# Designing a minibinder against an ElaA family protein

The target is an ElaA family protein.

Target sequence: MNWKTLDFEQLTARELYLILRARSAVFVVEQSHVHLDPDGRDETGTHVFAAEDMSRSMPVLAYARIHEGDAEDPEVVVDKILTSPLRRGDGTAHALIERVLAVTAERWPGRRVRLTAPVSLRGFYEAFGFRKTEGPFLEHGMPYIGLTRKSRQPRETSGANNAQFAPGESATTYELL

Starting binder: NLEEFKKRYKKLTEAYKKEMKKIAGMSPKEKRKIEDEFDKKFLSISKEFEEEEKKEKKKKLKR

The two are predicted to dock like this:
Amino acid sequence: MNWKTLDFEQLTARELYLILRARSAVFVVEQSHVHLDPDGRDETGTHVFAAEDMSRSMPVLAYARIHEGDAEDPEVVVDKILTSPLRRGDGTAHALIERVLAVTAERWPGRRVRLTAPVSLRGFYEAFGFRKTEGPFLEHGMPYIGLTRKSRQPRETSGANNAQFAPGESATTYELL
Amino acid sequence: NLEEFKKRYKKLTEAYKKEMKKIAGMSPKEKRKIEDEFDKKFLSISKEFEEEEKKEKKKKLKR
Repeated sequence: MNWKTLDFEQLTARELYLILRARSAVFVVEQSHVHLDPDGRDETGTHVFAAEDMSRSMPVLAYARIHEGDAEDPEVVVDKILTSPLRRGDGTAHALIERVLAVTAERWPGRRVRLTAPVSLRGFYEAFGFRKTEGPFLEHGMPYIGLTRKSRQPRETSGANNAQFAPGESATTYELL
Repeated sequence: NLEEFKKRYKKLTEAYKKEMKKIAGMSPKEKRKIEDEFDKKFLSISKEFEEEEKKEKKKKLKR
């Protein structure tokens, strides 16, 4: 797998297109959730992804978006976490989270990392050192939790609106993502 | 079937919110015990859902 970590301005137009196509395929189509997935936060995000050699079907195999945070909320937030339906059950999700954590440690050393995820993925993220710090709460009728890595007191202000969760669409993903 | 699981999650979420309001004045340790109990209930429902989804996927592949 060919991994890239690029800020928005470093993405080629083709890379941005393929990222947005993958997010639409998973979050809108597979997860049957009608929404505007490009949410205005891509331009300030760091994009972590793996792609195959110029496949046209879905060359983006894994993706996550990272936000640095700000003075009021200095935690690093990871969202838009996905794997291609073709790369589930094979360790790809593990490799994605390992890459994301390596990026966050390099760029923002010492910072807490926060994400939201389906309740059923709690054990998966705990294996990386995350612990539940928020929730449960519902997103589109499905249960989510907030998870934070590195020991700090939980904060009430979470970015609870992001997830790769699609229970009806992810029949095989919880074994592996 | 998905709608049935959503109804179960909704009922459990409402029970959770009611309980957390009821115990709002309790210590963080006591609140954590109650949260852990609810987390187990949410996880149990989610495991049922995942198992049912696996069975449905096998049925579709056999067609």

Nothing here is measured: all structures and outcomes come from computational prediction.

## Step 1

Q: Binder T13, in helix 1, rests against target L138, while K54, in helix 2, has no lasting contact. What does T13→V/K54→N do?

A: Predicted affinity rises, and this design becomes the baseline. The binder shifts, with V13 still against target L138 and N54 free. Valine may suit that nonpolar neighbour better, though either replacement could be responsible.

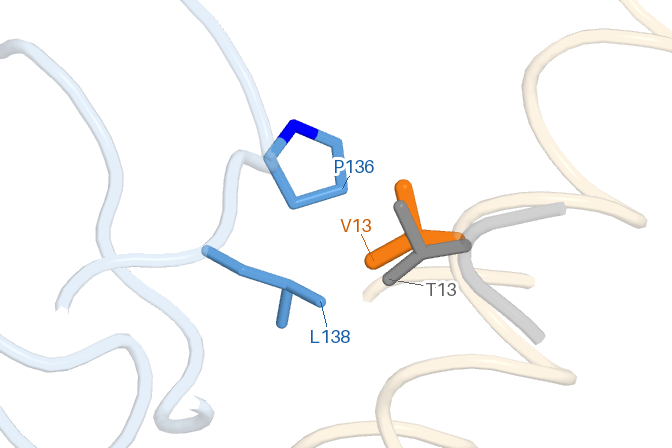
T13→V beside target P136 and L138, with the old side chain gray, the new one orange and target residues blue. In every panel, a dashed line is a polar contact in that particular model; the text counts only contacts that most of the models share.

## Step 2

Q: Binder K11, in helix 1, has no steady partner on the target. How does K11→V fare?

A: It ranks about the same, so the baseline stays. The pose moves, but valine finds no partner either.

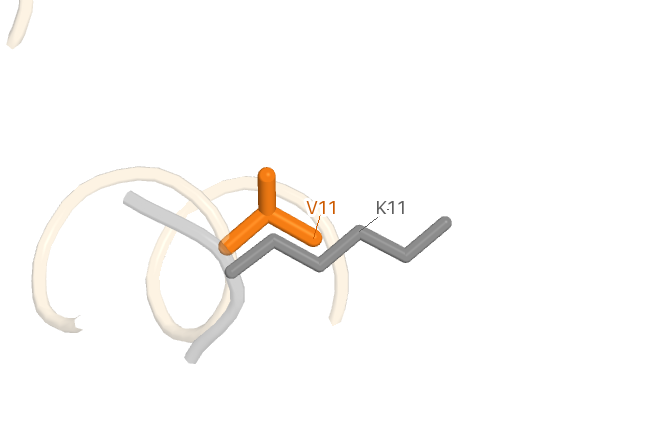
K11→V, with no target residue near enough to draw.

## Step 3

Q: Binder E50, in helix 2, starts out hydrogen-bonded to target S120 but lacks a stable contact in the baseline. What about E50→W?

A: Predicted binding is weaker. Tryptophan only grazes target L176. The binder shifts, losing its D39 salt bridge to target K132 and bringing its R32 near the like-charged target R122, which may outweigh new polar contacts elsewhere.

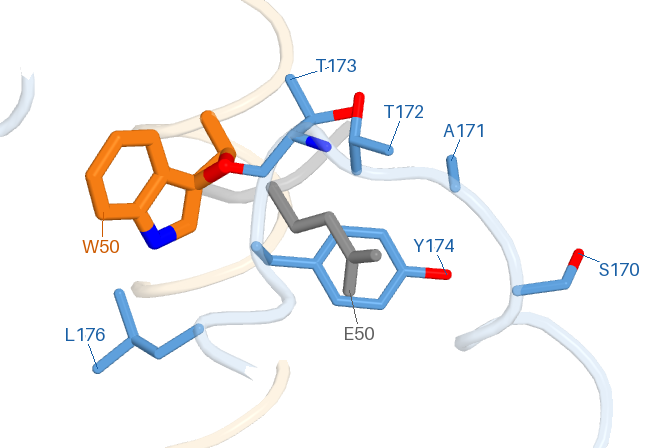
E50→W near target S170 through Y174 and L176.

## Step 4

Q: Binder K10 leans on target L138, and binder D39, in helix 2, forms salt bridges with target R122 and K132. What follows from K10→I/D39→Y?

A: Predicted affinity falls sharply, and the binder cannot be placed reliably. Removing an acid from between positive charges is a plausible cause, but the replacements are not separated.

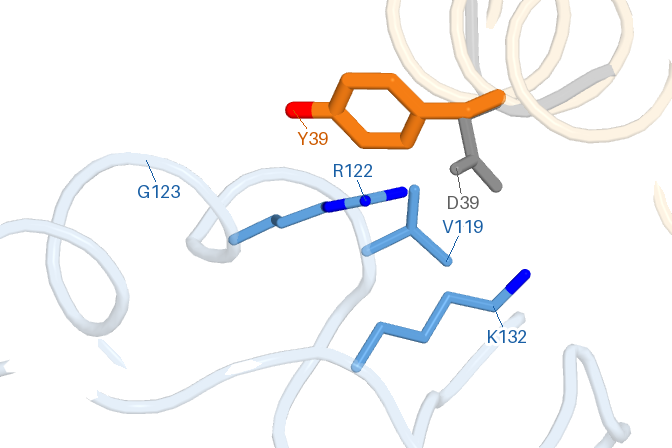
D39→Y, overlaid on the earlier pose, with target V119, R122, G123 and K132.

## Step 5

Q: Binder Y9, in helix 1, lies against target M142 and P143, while binder D39 pairs with target R122 and K132. Where does Y9→L/D39→S land?

A: It ranks far worse, with no dependable pose. Losing the broad ring, the negative charge or both could explain it.

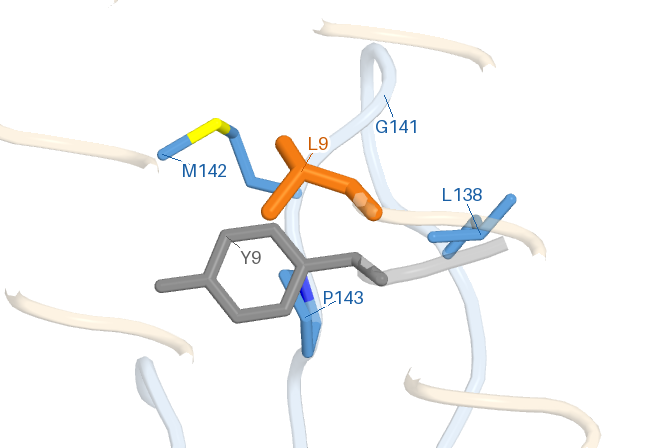
Y9→L beside target L138, G141, M142 and P143.

## Step 6

Q: With binder Y9 and D39 making those same contacts, and E50 unengaged, what does Y9→M/D39→Q/E50→K bring?

A: Predicted binding is much weaker, and the binder's placement is uncertain. Methionine is hydrophobic but has no ring, and glutamine is polar but uncharged. Either difference may matter, as may the charge reversal at binder position 50.

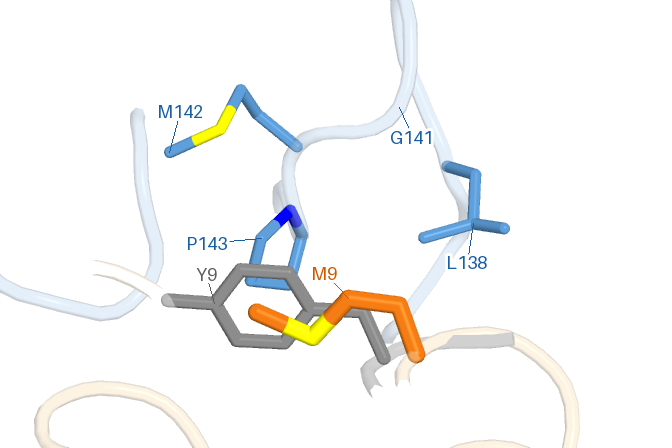
Y9→M beside target L138, G141, M142 and P143.

## Step 7

Q: Binder V13 touches target L138, binder K18 has no regular contact, and binder F49 sits against target M142. What happens with V13→M/K18→R/F49→L?

A: Predicted affinity rises sharply, giving a new baseline. In a shifted pose, M13 spans target P136, F137 and L138, R18 stays free, and L49 just brushes target M142. Binder L2 now meets that methionine, binder D39 nestles against target K132, and binder K10 leaves target L138. The longer reach of M13 may help, though no replacement can take sole credit.

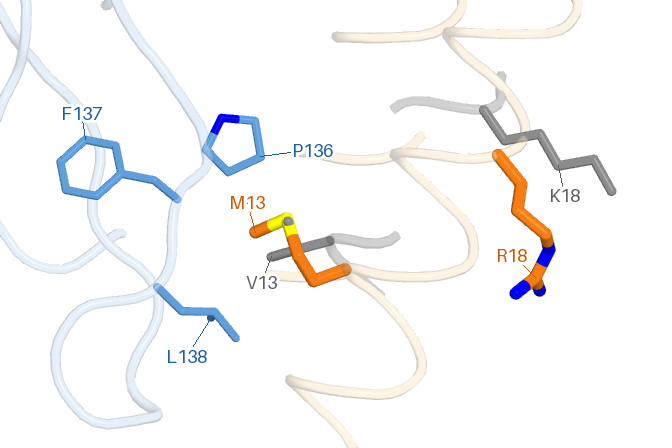
V13→M/K18→R with target P136, F137 and L138.

## Step 8

Q: Binder D39 pairs with target R122 and K132 and also lies against the latter. Does D39→E, one carbon longer, matter?

A: Predicted binding is stronger, and E39 joins the baseline. It keeps the salt bridge to target R122 and fits against target V119, R122 and K132, while binder M13 loses target P136. The extra length probably adds packing while preserving charge attraction.

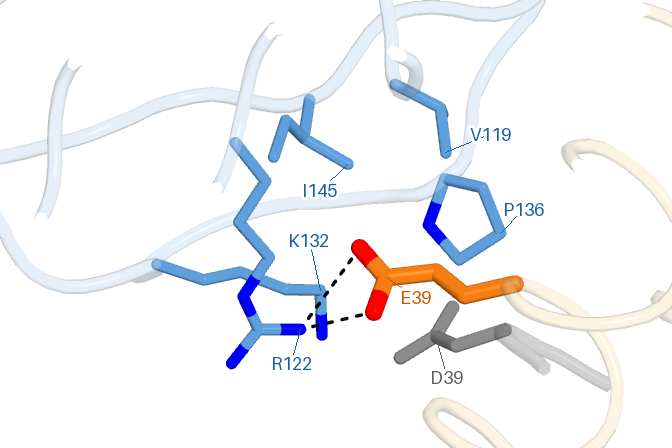
D39→E among target V119, R122, K132, P136 and I145.

## Step 9

Q: Binder E39 now touches target V119, R122 and K132. What does E39→F do?

A: The design ranks worse. The ring contacts target V119, R122 and I145, but the salt bridge is gone. Packing alone apparently cannot make up for the charge.

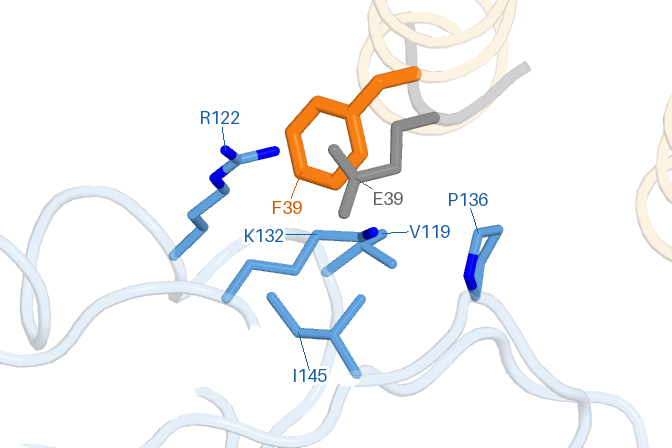
E39→F among target V119, R122, K132, P136 and I145.

## Step 10

Q: In helix 2, binder D36 forms a salt bridge with target R122, and binder F42 covers target P136 and P143. How does D36→F/F42→G compare?

A: Predicted affinity falls steeply, and no trustworthy pose emerges. Glycine offers the prolines no side chain and can loosen a helix, but the lost acid may also contribute.

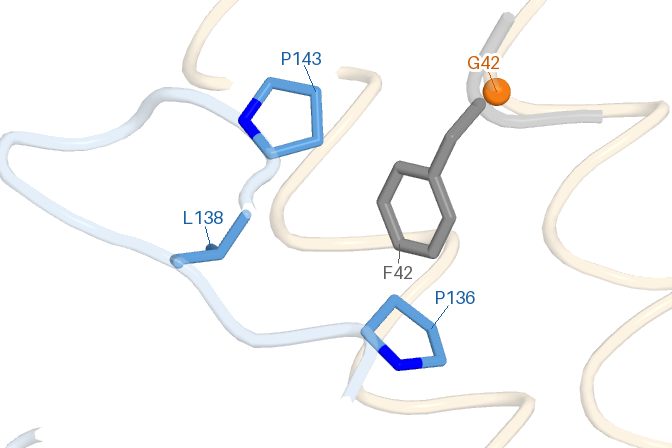
F42→G, overlaid on the earlier pose, with target P136, L138 and P143.

## Step 11

Q: Binder F42 rests on those target prolines, while I34 and K47 on the same helix lack steady partners. What comes of I34→V/F42→L/K47→Y?

A: It ranks far worse. L42 still touches both prolines, Y47 hydrogen-bonds to target E175, and V34 stays free. The binder shifts, however, and despite gains elsewhere its K6 loses target H140, G141 and M142. Leucine may seat the binder differently from a ring, although its effect is not isolated.

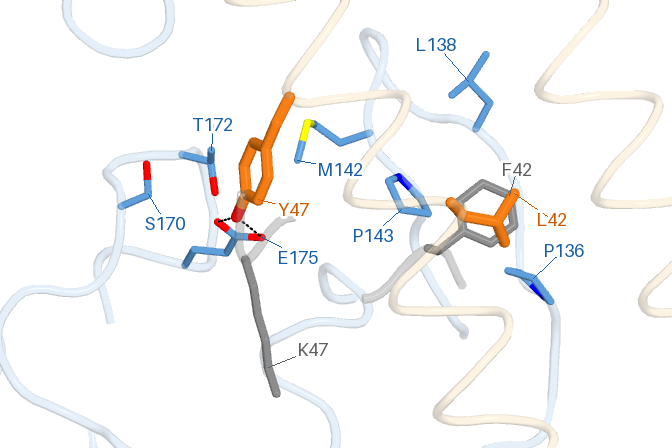
F42→L/K47→Y with target residues including P136, P143 and E175.

## Step 12

Q: Binder L2 and Y9 both touch target M142, with Y9 also on target P143, and binder L49 skims target M142 and Y174. What about L2→I/Y9→R/L49→I?

A: Much weaker binding is predicted. In an altered pose, R9 meets target L138 and hydrogen-bonds to the target G141 backbone, while I2 and I49 make no lasting contact. Binder K6 also lets go of its loop, so uncovering target M142 is a likely cost.

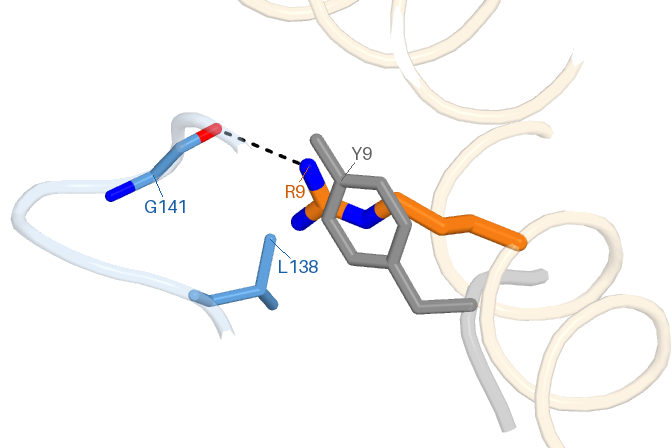
Y9→R near target L138 and G141, with the old binder overlaid on the new pose.

## Step 13

Q: Binder M13 lies along target F137 and L138. What does M13→Y change?

A: Predicted affinity is about level, and the baseline keeps M13. Tyrosine touches the same residues, suggesting room for a ring here.

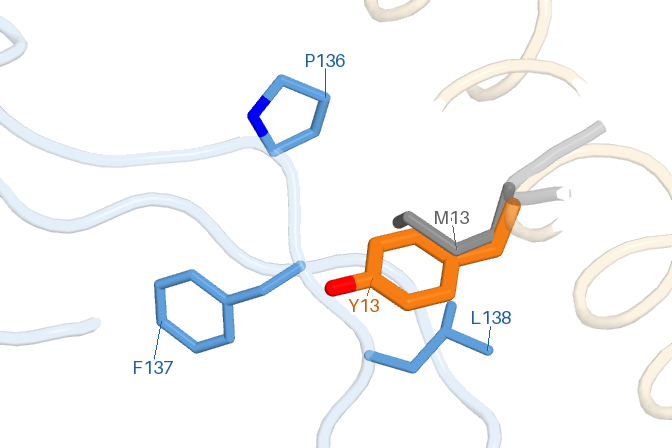
M13→Y beside target P136, F137 and L138.

## Step 14

Q: Binder Y9 contacts target M142 and P143. What happens when Y9→F removes its hydroxyl?

A: The ranking is essentially unchanged, so Y9 stays. Phenylalanine keeps the same contacts, which suggests that the ring does the work.

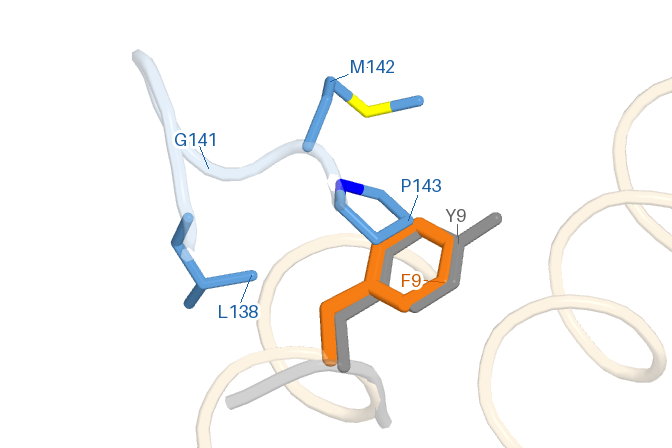
Y9→F beside target L138, G141, M142 and P143.

## Step 15

Q: In helix 2, binder S46 lightly touches target P143, and binder E50 has no firm partner. How does S46→T/E50→F fare?

A: Predicted binding is far weaker. T46 has no steady contact, while F50 reaches target A171 and E175. These contacts do not explain so large a loss.

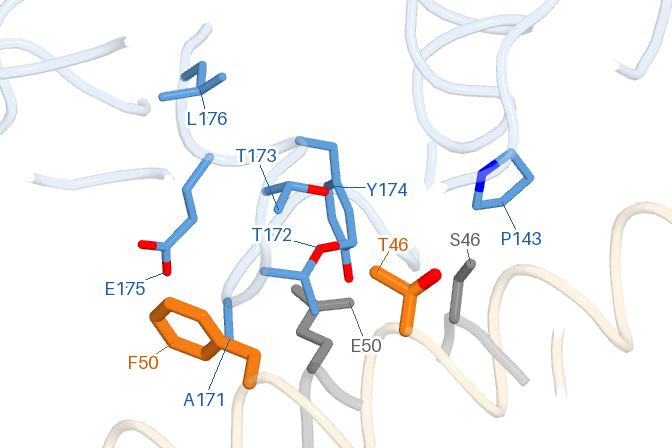
S46→T/E50→F with target P143 and A171 through L176.

## Step 16

Q: Binder M13 meets target F137 and L138, binder E50 is free, and binder E53 grazes target Y174. What results from M13→L/E50→V/E53→W?

A: The design ranks far worse. The pose moves, leaving L13 on target P136, V50 on target T172 and W53 without a partner, and binder K6 loses target M142. Giving up the target F137–L138 strand may contribute, but any of the replacements could be responsible.

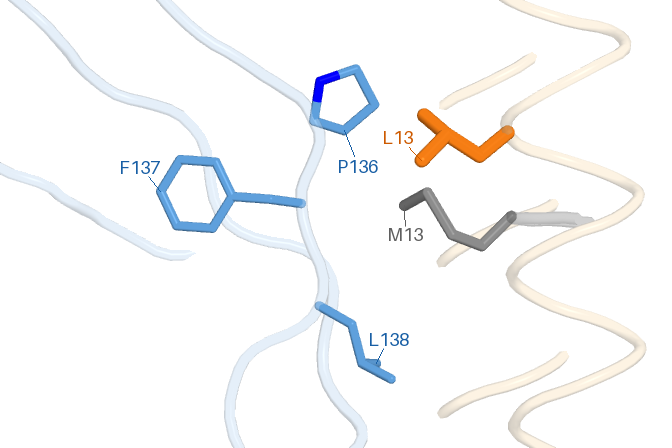
M13→L beside target P136, F137 and L138.

## What the target wants

The best design is the baseline from step 8, which ranks far better than the start and has a confidently predicted interface. It carries T13→M/K18→R/D39→E/F49→L/K54→N.

Final binder: NLEEFKKRYKKLMEAYKREMKKIAGMSPKEKRKIEDEFEKKFLSISKELEEEENKEKKKKLKR

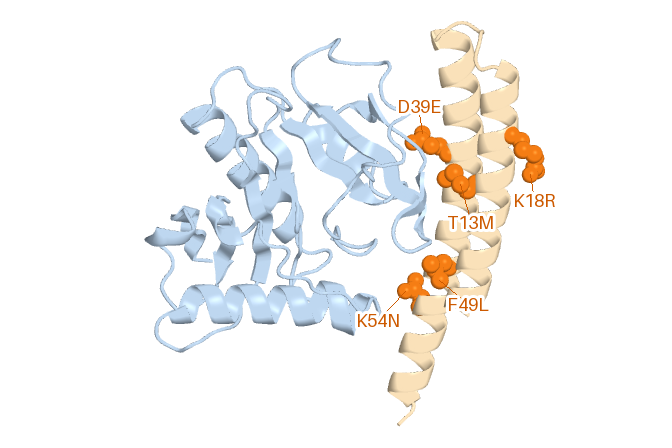
The final complex, with the target pale blue, the binder pale orange and side chains that differ from the start as orange spheres.

The predictions favor nonpolar cover over the target stretch from P136 to P143. Binder position 9 does best with an aromatic ring, tyrosine or phenylalanine, against target M142 and P143. Position 13 suits methionine or tyrosine, both of which reach target F137 and L138. Binder F42 spans target P136 and P143 and appears worth keeping, though it is only replaced alongside other residues. Around this core, binder L2 and K6 cover target M142, K6 hydrogen-bonds to the target H140 backbone, and binder Y16 and L43 meet target P136 and S120, respectively.

They also favor acids facing target R122 and K132, supplied by binder E35, D36 and E39. The clearest evidence is at position 39, where glutamate combines charge with packing and outranks both aspartate and phenylalanine.

The predictions disfavor removing that charge, stripping the rings from binder positions 9 and 42, and poses that pull binder K6 off target M142, although much of this evidence comes from combined replacements. Reaching toward the target's C-terminal tail also goes unrewarded: every design that adds contacts there from binder position 47 or 50 ranks worse.